# A Two-Helix Grip on Ribosomal Protein uL6

## The starting design and how it sits

The target is the large ribosomal subunit protein uL6 from *Beijerinckia indica* subsp. *indica*, and the binder is a 77-residue minibinder. Computation, not experiment, supplied every structure and every binding outcome described here.

Target sequence: MSRIGKKPVVIPAGVTAKVEGQAISVKGGKGELHFTAPDYVSVALEGTQIAVSPRSEDKKARAAWGMTRSIVNNLVIGVSQGFERKLEITGVGYKAAVQGKNLQLSLGYSHDISFPIPDGIAIAAPKPTEVSITGIDKQRVGQIAAEIRALRPPEPYKGKGVKYAGEFIFRKEGKKK

Starting binder sequence: DDEEEEDEEFQDLILSMMIFLELFPEMFPNKEKIRALLEKYEDTSKEEFLEDMEEDPEARRQFEKIREYFEEFLRGQ

A model of the two together, with the target as the first chain:
Amino acid sequence: MSRIGKKPVVIPAGVTAKVEGQAISVKGGKGELHFTAPDYVSVALEGTQIAVSPRSEDKKARAAWGMTRSIVNNLVIGVSQGFERKLEITGVGYKAAVQGKNLQLSLGYSHDISFPIPDGIAIAAPKPTEVSITGIDKQRVGQIAAEIRALRPPEPYKGKGVKYAGEFIFRKEGKKK
Amino acid sequence: DDEEEEDEEFQDLILSMMIFLELFPEMFPNKEKIRALLEKYEDTSKEEFLEDMEEDPEARRQFEKIREYFEEFLRGQ
């Protein structure tokens, strides 16, 4: 019997959770999320907590157990607080601006880029060199941030490109030396 | 002891990314190629994987991409 009490996901006030078989629904002030746990684990609603247990002792079940607990935790955080990922743009003439339902980017190519903003995701450009991606689904927020960064990843010499806020970029010595 | 622990941690990472791919298949248009890449290394040593990645830049780029998505998924855990 697994020890559920050591790693349960606590449901805070203002969040409602429902577990039916492997299906998990979580509703909070910012919205509602759904997730179906993989067959490697079992899930149960126990009072104000969601418990996740592996169904067997093999490696795949243990990996799924840790991941499922993390996902369930992120559902709770997402519907109550939300998630944000910030990007920073470096380079002369590089800039971002939101126009309608698109993020417009000038990243030094011969053409500008129009990145469609997906449903459930909010993108803001508080400054031309800053992009903020927000949403309740952490996986989608992270994926969108990675897709935008991939449009022009930071280069090692001058650090030009799009990086995660706080990302360390190993930079080679400048060419002016 | 340290070598076996590193190989187990590597194999656990590969398994976790395979599960991640199963849970979010729409993130990866070429998911079958990525699944085959991960399956190739589910039972290998970390050293063998690293040697292969040095000799196959395309495989390395694919692994780095799924790993980046996976690490962003895990950020703050």
């Amino acid at each position: 019997m697994s020890r559920i009490g050591k790693k349960p996901v606590v449901i805070p006030a203002g969040v409602t959770a429902k577990v039916e078989g492997q299906a998990i629904s979580v509703k909070g002030g910012k919205g509602e999320l759904h997730f179906t746990a993989p067959d490697y684990v079992s899930v149960a609603l126990e009072g104000t907590q969601i418990a996740v247990s592996p169904r067997s002792e093999d490696k795949k079940a243990r990996a799924a157990w840790g991941m499922t607990r993390s996902i369930v935790n992120n559902l709770v955080i997402g519907v109550s607080q939300g998630f944000e990922r910030k990007l920073e743009i470096t380079g002369v003439g590089y800039k971002a601006a939101v126009q309608g339902k698109n993020l417009q980017l000038s990243l030094g190519y011969s053409h500008d880029i129009s990145f469609p903003i997906p449903d459930g995701i909010a993108i803001a450009a508080p400054k031309p060199t800053e992009v903020s991606i927000t949403g309740i689904d952490k996986q989608r927020v992270g994926q969108i941030a990675a897709e935008i960064r991939a449009l022009r990843p930071p280069e090692p010499y001058k650090g030009k490109g799009v990086k995660y806020a706080g990302e360390f970029i190993f930079r080679k010595e400048g060419k002016k030396k | 002891d340290d070598e076996e622990e590193e190989d187990e941690e590597f194999q656990d990472l590969i398994l976790s990314m395979m599960i991640f791919l199963e849970l979010f298949p729409e993130m990866f248009p070429n998911k079958e190629k990525i699944r085959a890449l991960l399956e190739k290394y589910e039972d290998t040593s970390k050293e063998e994987f690293l040697e292969d990645m040095e000799e196959d830049p395309e495989a390395r780029r694919q692994f780095e991409k799924i790993r980046e998505y996976f690490e962003e998924f895990l950020r703050g855990q």

In the starting model, the binder's helices 1 and 4 lay against two target helices, one running through K59–N74 and the other through K138–R149. From helix 1, L15 covered target K59 and K60, I19 reached K60, A63, A64 and M67, F20 met M67, and L23 sat among F35, P38 and M67. Just beyond, F24 and M27 approached Q139. From helix 4, E68 formed a salt bridge with R149, E72 formed one with R85, and F73 nestled against M67, I71 and Q139. R75, at the C-terminal end, lay near R85 despite their matching positive charges.

## The C-terminal end and the R85 patch

Round 1 combined E72→R, R75→L and Q77→L. E72 had paired with target R85 and touched Y164; R75 had lain along R85 and made a backbone hydrogen bond to K138; Q77 had hydrogen-bonded to N74. The trio ranked worse than the starting design, which remained the current lead. R72 now set a positive charge near R85, L75 only grazed K138, and L77 had no lasting contact. Lost polar pairing and new charge repulsion probably both contributed.

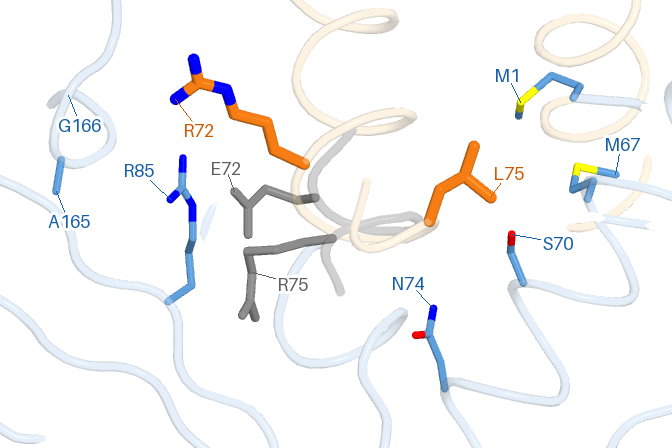
Binder substitutions E72→R and R75→L, old side chains gray and new ones orange, near target residues R85, N74 and M67 in blue. Here and below, any dashes link polar atoms that lie close in one sampled model; the text counts only contacts that most of the models share.

Round 2 took the same lead and made L15→D, S16→I and R75→A. L15 had covered K59 and K60, S16 had lightly met A63 and M67, and R75 had its contacts with R85 and K138. Predicted affinity fell sharply, and the lead stood. The model gave no trustworthy placement, so no new contacts can be read. Losing the nonpolar side chain at 15 may have hurt, though the three changes cannot be separated.

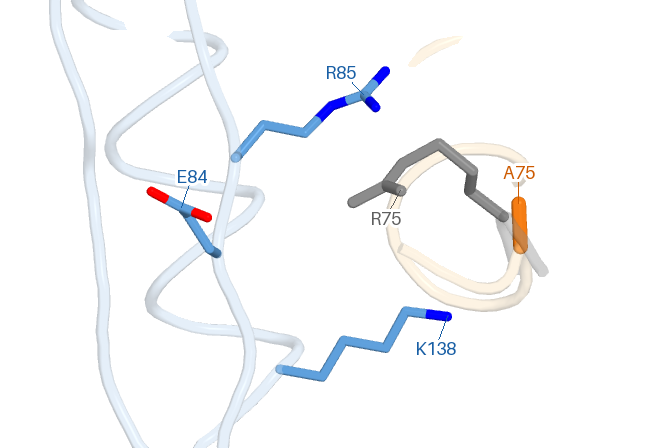
The R75→A substitution, with target residues E84, R85 and K138.

Round 3 brought E8→L, E22→S and L74→Q. E8 had touched nothing consistently, E22 had brushed Y40, and L74 had brushed K138. The calculation put the variant level with the lead, which was kept. L8 and S22 made no lasting contact, and Q74 still skimmed K138. Elsewhere, E72 gained contact with G142 while E68 lost its packing against Y164. The small effect fits positions at the margin of the interface.

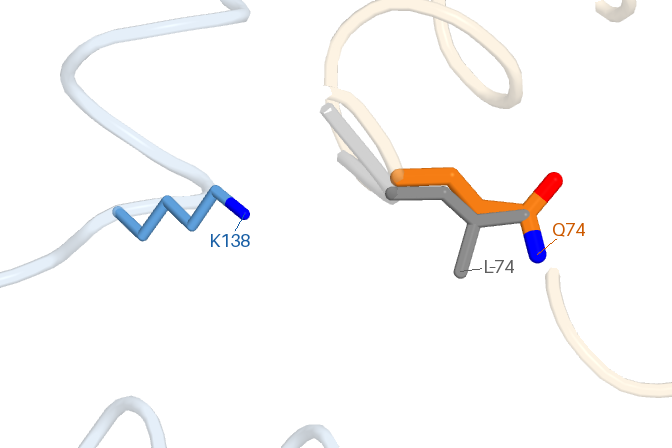
The L74→Q substitution beside target residue K138.

Round 4 joined L15→E, M27→Q and E72→F. L15 had covered both lysines, M27 had rested on Q139 and Q143, and E72 had held R85 and touched Y164. This combination came out behind in the prediction, leaving the lead unchanged. E15 kept K59 but not K60; Q27 hydrogen-bonded to Q139 but lost Q143; F72 spread over R85, K138, V141 and G142. I19 gained Y40, while R75 lost its packing on R85. F72's broader contact came without the salt bridge to R85, which may have been a poor trade, but the other two changes could equally be responsible.

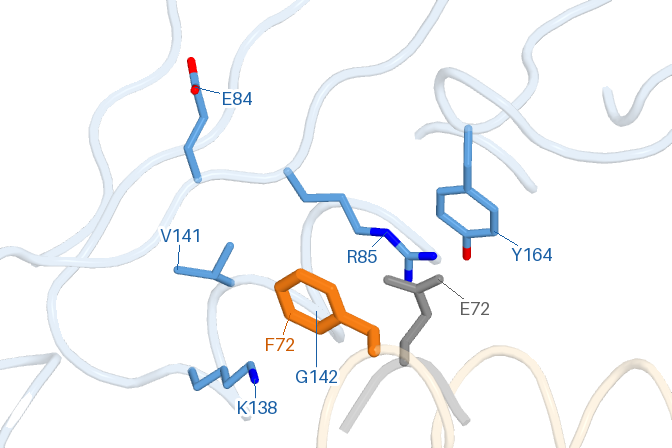
The E72→F substitution, near target residues R85, K138, V141, G142 and Y164.

## Helix 1 over K60 and M67

Round 5 introduced E8→A, Q11→R and I19→E. E8 had no lasting contact, Q11 had hydrogen-bonded to K59, and I19 had filled the space around K60, A63, A64 and M67. The variant was strongly disfavored by the calculation and was not carried forward. Its placement was too uncertain to yield contacts. A charged side chain at 19 would suit the nonpolar surface of A63, A64 and M67 poorly, a plausible but unisolated cause.

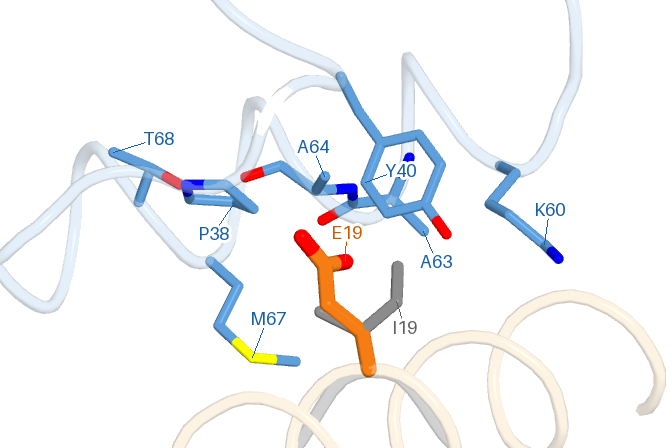
The I19→E substitution, with the variant laid onto the earlier design's pose, near target residues K60, A63, A64 and M67.

Round 6 tested F20→Q, E68→Y and R75→H. F20 had met M67, E68 had bridged to R149 and hydrogen-bonded to Y164, and R75 had its usual contacts with R85 and K138. The set ranked far worse, and the lead held. Again no reliable pose emerged. Tyrosine cannot replace glutamate's negative charge opposite R149, which may be part of the reason.

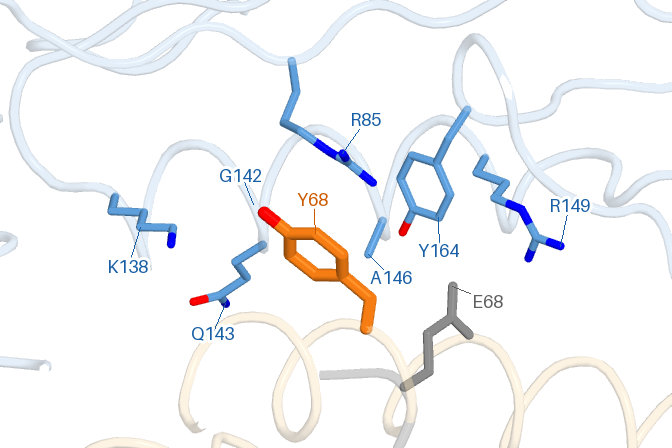
The E68→Y substitution, near target residues R149, Y164 and A146.

Round 7 paired S16→H with M27→L. S16 had made only light contact with A63 and M67, while M27 had leaned on Q139 and Q143. The pair came out ahead in the prediction and became the current lead. H16 now packed against M1, A63 and M67, and L27 kept Q143 but not Q139. I19 picked up Y40 and let go of A63. The larger side chain at 16 probably helped by covering more of the target, though M27→L came with it.

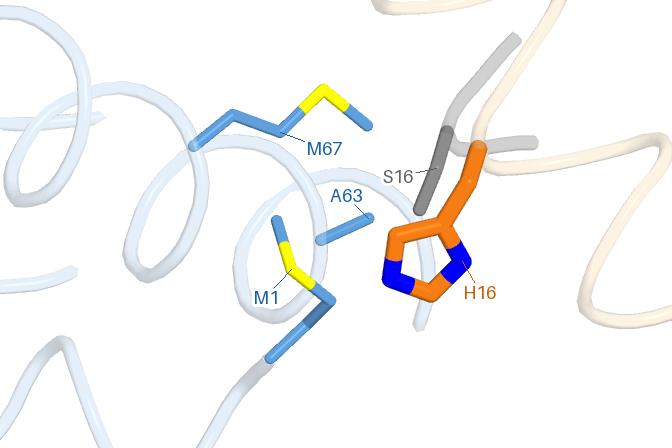
The S16→H substitution, near target residues M1, A63 and M67.

## Helix 4 and R85 again

Round 8 changed I66→V, E72→L and R75→E in the new lead. I66 had no lasting target contact, E72 had the salt bridge with R85 and contact with Y164, and R75 had sat on R85 with a backbone hydrogen bond to K138. Predicted affinity rose, and all three substitutions were carried forward. L72 now packed on R85, G142 and Y164, while E75 formed a salt bridge with R85 and kept the backbone bond to K138. V66 remained without contact. The likely gain was an opposite charge at 75 in place of a matching one, leaving 72 free for nonpolar contact.

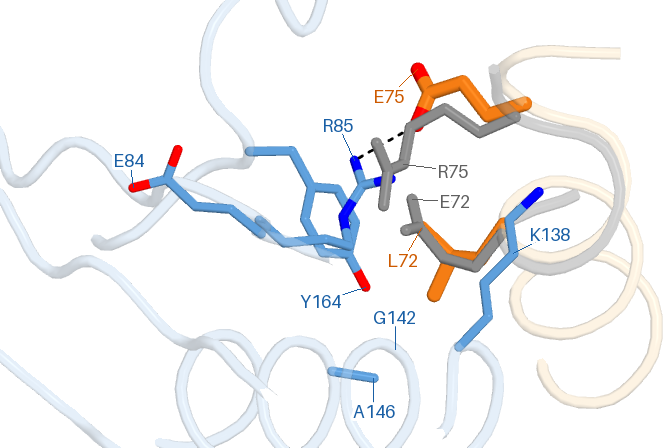
Substitutions E72→L and R75→E, near target residues R85, K138, G142 and Y164.

## I19, L15 and the turn after helix 1

Round 9 made I19→V and E71→L. In the current lead, I19 touched Y40, K60, A64 and M67, and E71 touched nothing consistently. The result was a virtual tie, so the lead stayed. V19 met K60, A63, A64 and M67, E22 now packed against Y40, and L71 stayed without contact. Valine is smaller but still nonpolar, which probably explains the tolerance.

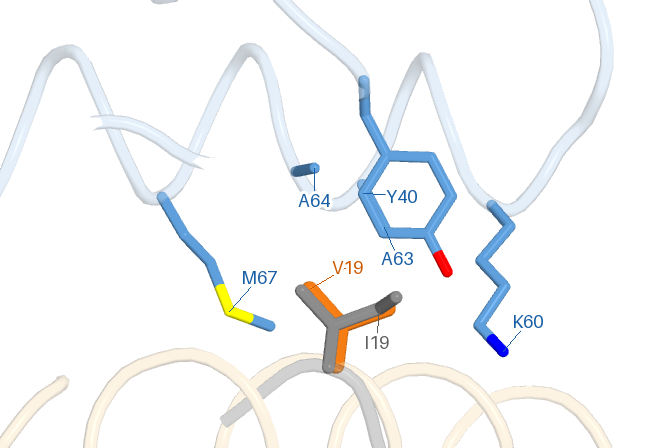
The I19→V substitution, near target residues Y40, K60, A63, A64 and M67.

Round 10 put in L15→M and F24→P. L15 had covered K59 and K60, and F24 had rested on I71 and Q139. The variant fell far behind in the prediction and was dropped. Yet M15 touched K59, K60 and A63, P24 touched F35, and P25 reached Q139; D12 and E42 even formed salt bridges with K59 and K60. The contacts do not explain the drop. Proline's restricted backbone may have suited the turn badly, but that remains a guess.

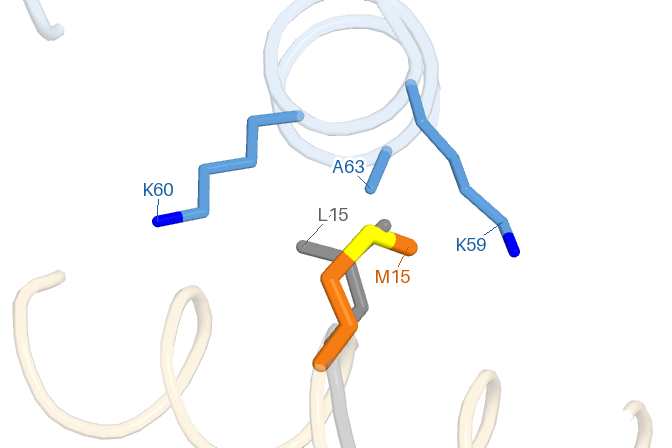
The L15→M substitution, near target residues K59, K60 and A63.

## Q139 and the face of helix 4

Round 11 combined F24→N, Y69→L and F70→Y. F24 had rested on I71 and Q139, Y69 on Q143 and A146, and F70 on M67. The variant was favored by the calculation and became the current lead. N24 hydrogen-bonded to Q139, and F20 now packed on Q139 too. L69 only skimmed G142, Q143 and A146, and Y70 only skimmed M67. A polar partner for Q139 is the likeliest benefit, though no variant isolates it.

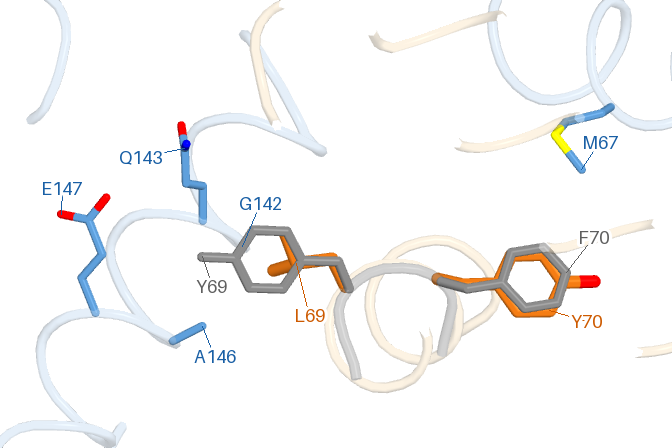
Substitutions Y69→L and F70→Y, near target residues M67, G142, Q143 and A146.

Round 12 tried I19→V, S45→P and L74→M. I19 touched Y40, K60, A64 and M67; S45 touched nothing consistently; L74 brushed K138. The ranking hardly moved, and the lead was retained. V19 met K60, A63, A64 and M67, P45 and M74 made no lasting contact, and N24 added packing on Q139. Position 19 stayed nonpolar and the other two sites contributed little, consistent with the small effect.

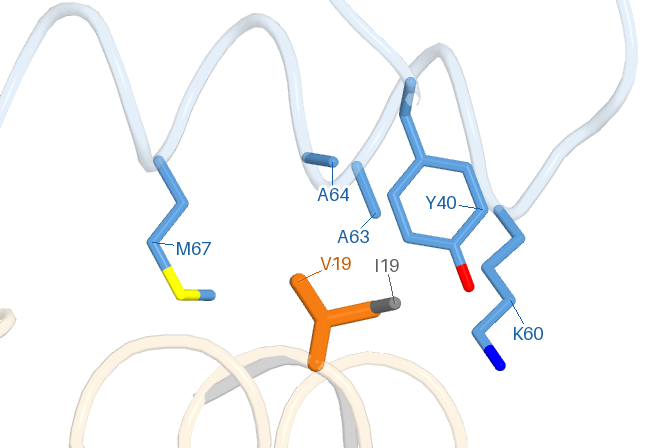
The I19→V substitution alongside S45→P and L74→M, near target residues Y40, K60, A63 and M67.

Round 13 set I19→V beside Q62→Y and F63→Y. I19 had the same four contacts as before, while Q62 and F63 had none that lasted. Predicted affinity was essentially unchanged, so nothing was carried forward. V19 again met K60, A63, A64 and M67, and neither tyrosine engaged the target, which probably explains why they mattered little.

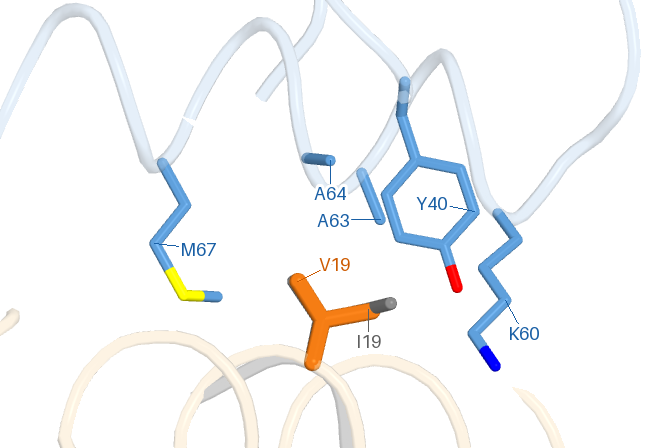
The I19→V substitution alongside Q62→Y and F63→Y, near target residues Y40, K60, A64 and M67.

Round 14 joined I19→V to R35→K. I19 was again at Y40, K60, A64 and M67, and R35 was away from the interface. The calculation found no real difference, and the lead remained. V19 met A63, A64 and M67, K35 made no lasting contact, and H16 lost M67. The nonpolar contact kept at 19 may have offset these small losses.

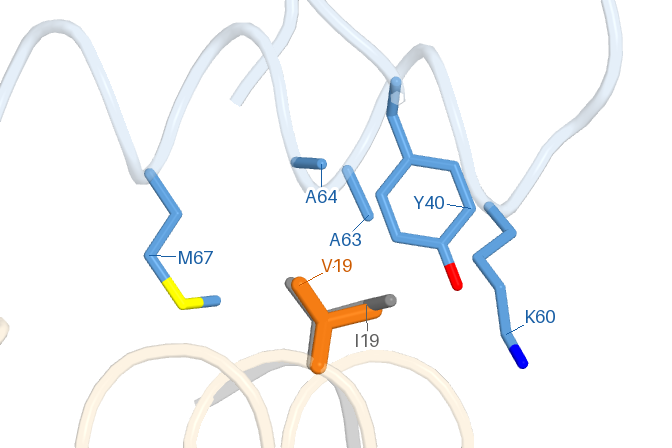
The I19→V substitution alongside R35→K, near target residues K60, A63, A64 and M67.

## The lysine pair, R149 and M67

Round 15 made L15→Y, E42→M and E68→R. L15 had covered K59 and K60, E42 had brushed K60, and E68 had bridged to R149 while bonding to and packing on Y164. The variant ranked far worse and was set aside. Y15 still covered both lysines, and its side chain hydrogen-bonded to the backbone of K60; D12 gained a salt bridge with K59. But M42 lost contact, R68 faced R149 with the same charge, I19 lost Y40, and L72 lost R85. Repulsion at R149 is the plainest suspect.

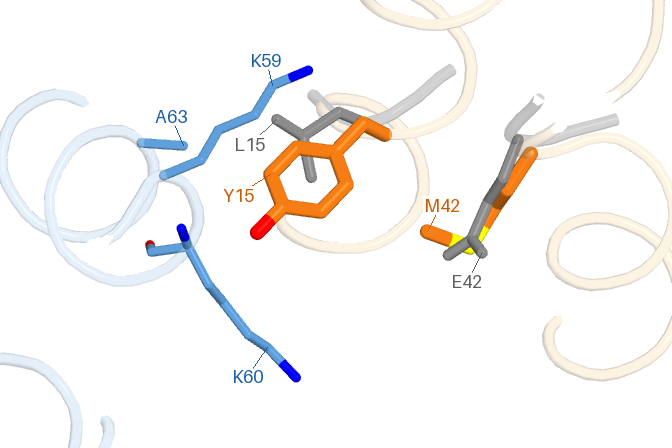
Substitutions L15→Y and E42→M, near target residues K59, K60 and A63.

Round 16 changed L15→S, H16→V and F20→L. L15 had covered the lysine pair, H16 had packed on A63 and M67, and F20 on M67 and Q139. Predicted affinity dropped heavily, and the lead stood. With no dependable pose, the new contacts are unknown. All three side chains became smaller, so lost coverage is a reasonable inference.

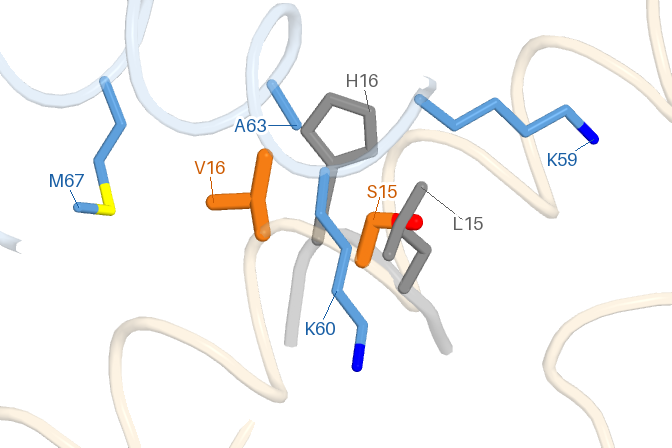
Substitutions L15→S and H16→V, near target residues K59, K60, A63 and M67.

Round 17 brought I19→Y, F20→N and E22→L. I19 had touched Y40, K60, A64 and M67, F20 had met M67 and Q139, and E22 had brushed Y40. The trio was heavily disfavored by the calculation, and the lead was kept. Its placement, too, was unreliable. Polar asparagine is a weak match for M67, and bulky tyrosine may not fit at 19; either could have contributed.

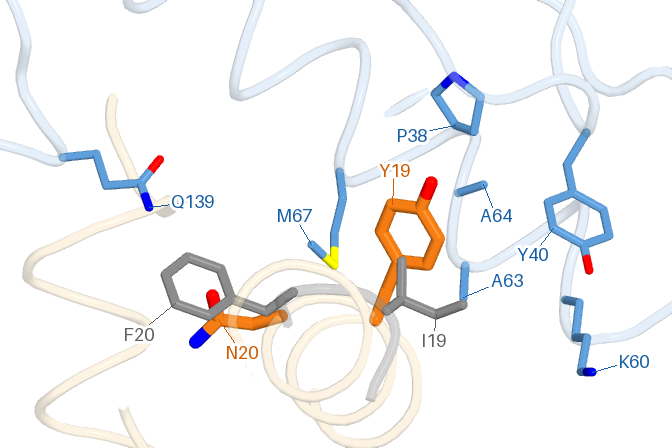
Substitutions I19→Y and F20→N, near target residues Y40, K60, M67 and Q139.

## The best design and what this target wants

The best design was the lead from round 11, predicted to bind far better than the start. It carries S16→H, F24→N, M27→L, I66→V, Y69→L, F70→Y, E72→L and R75→E.

Final binder sequence: DDEEEEDEEFQDLILHMMIFLELNPELFPNKEKIRALLEKYEDTSKEEFLEDMEEDPEARRQFEKVRELYELFLEGQ

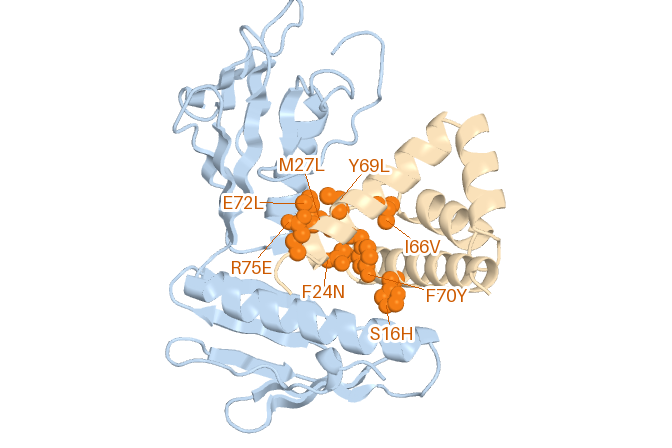
The whole final complex, with the target in pale blue, the binder in pale orange, and the side chains that differ from the start as orange spheres.

The predictions favor a nonpolar ridge on helix 1. Leucine at 15 covers K59 and K60; every replacement tried there belonged to a losing set, even when contact with the lysines survived. Histidine at 16 is favored for A63 and M67. Position 19 accepts isoleucine or valine, while glutamate and tyrosine appeared only in sets that fell far behind. Phenylalanine at 20 serves M67 and Q139, and its replacements by glutamine, leucine and asparagine all came in losing sets. L23 and F73 also touch M67, but neither was tested.

Around Q139, asparagine at 24 and leucine at 27 belong to the favored design, while proline at 24 is best avoided. On helix 4, the predictions favor an acid at 68 facing R149, leucine at 72 and an acid at 75 facing R85. Positive charge near either arginine is a risk: R68 and R72 both appeared in losing sets, and replacing R75 with glutamate accompanied a gain. Positions such as 35, 45, 62, 63, 71 and 74 lie at or beyond the margin, and changes there made little predicted difference. Because most substitutions were tried in groups, these are preferences rather than proofs, and only experiment could show whether the design binds.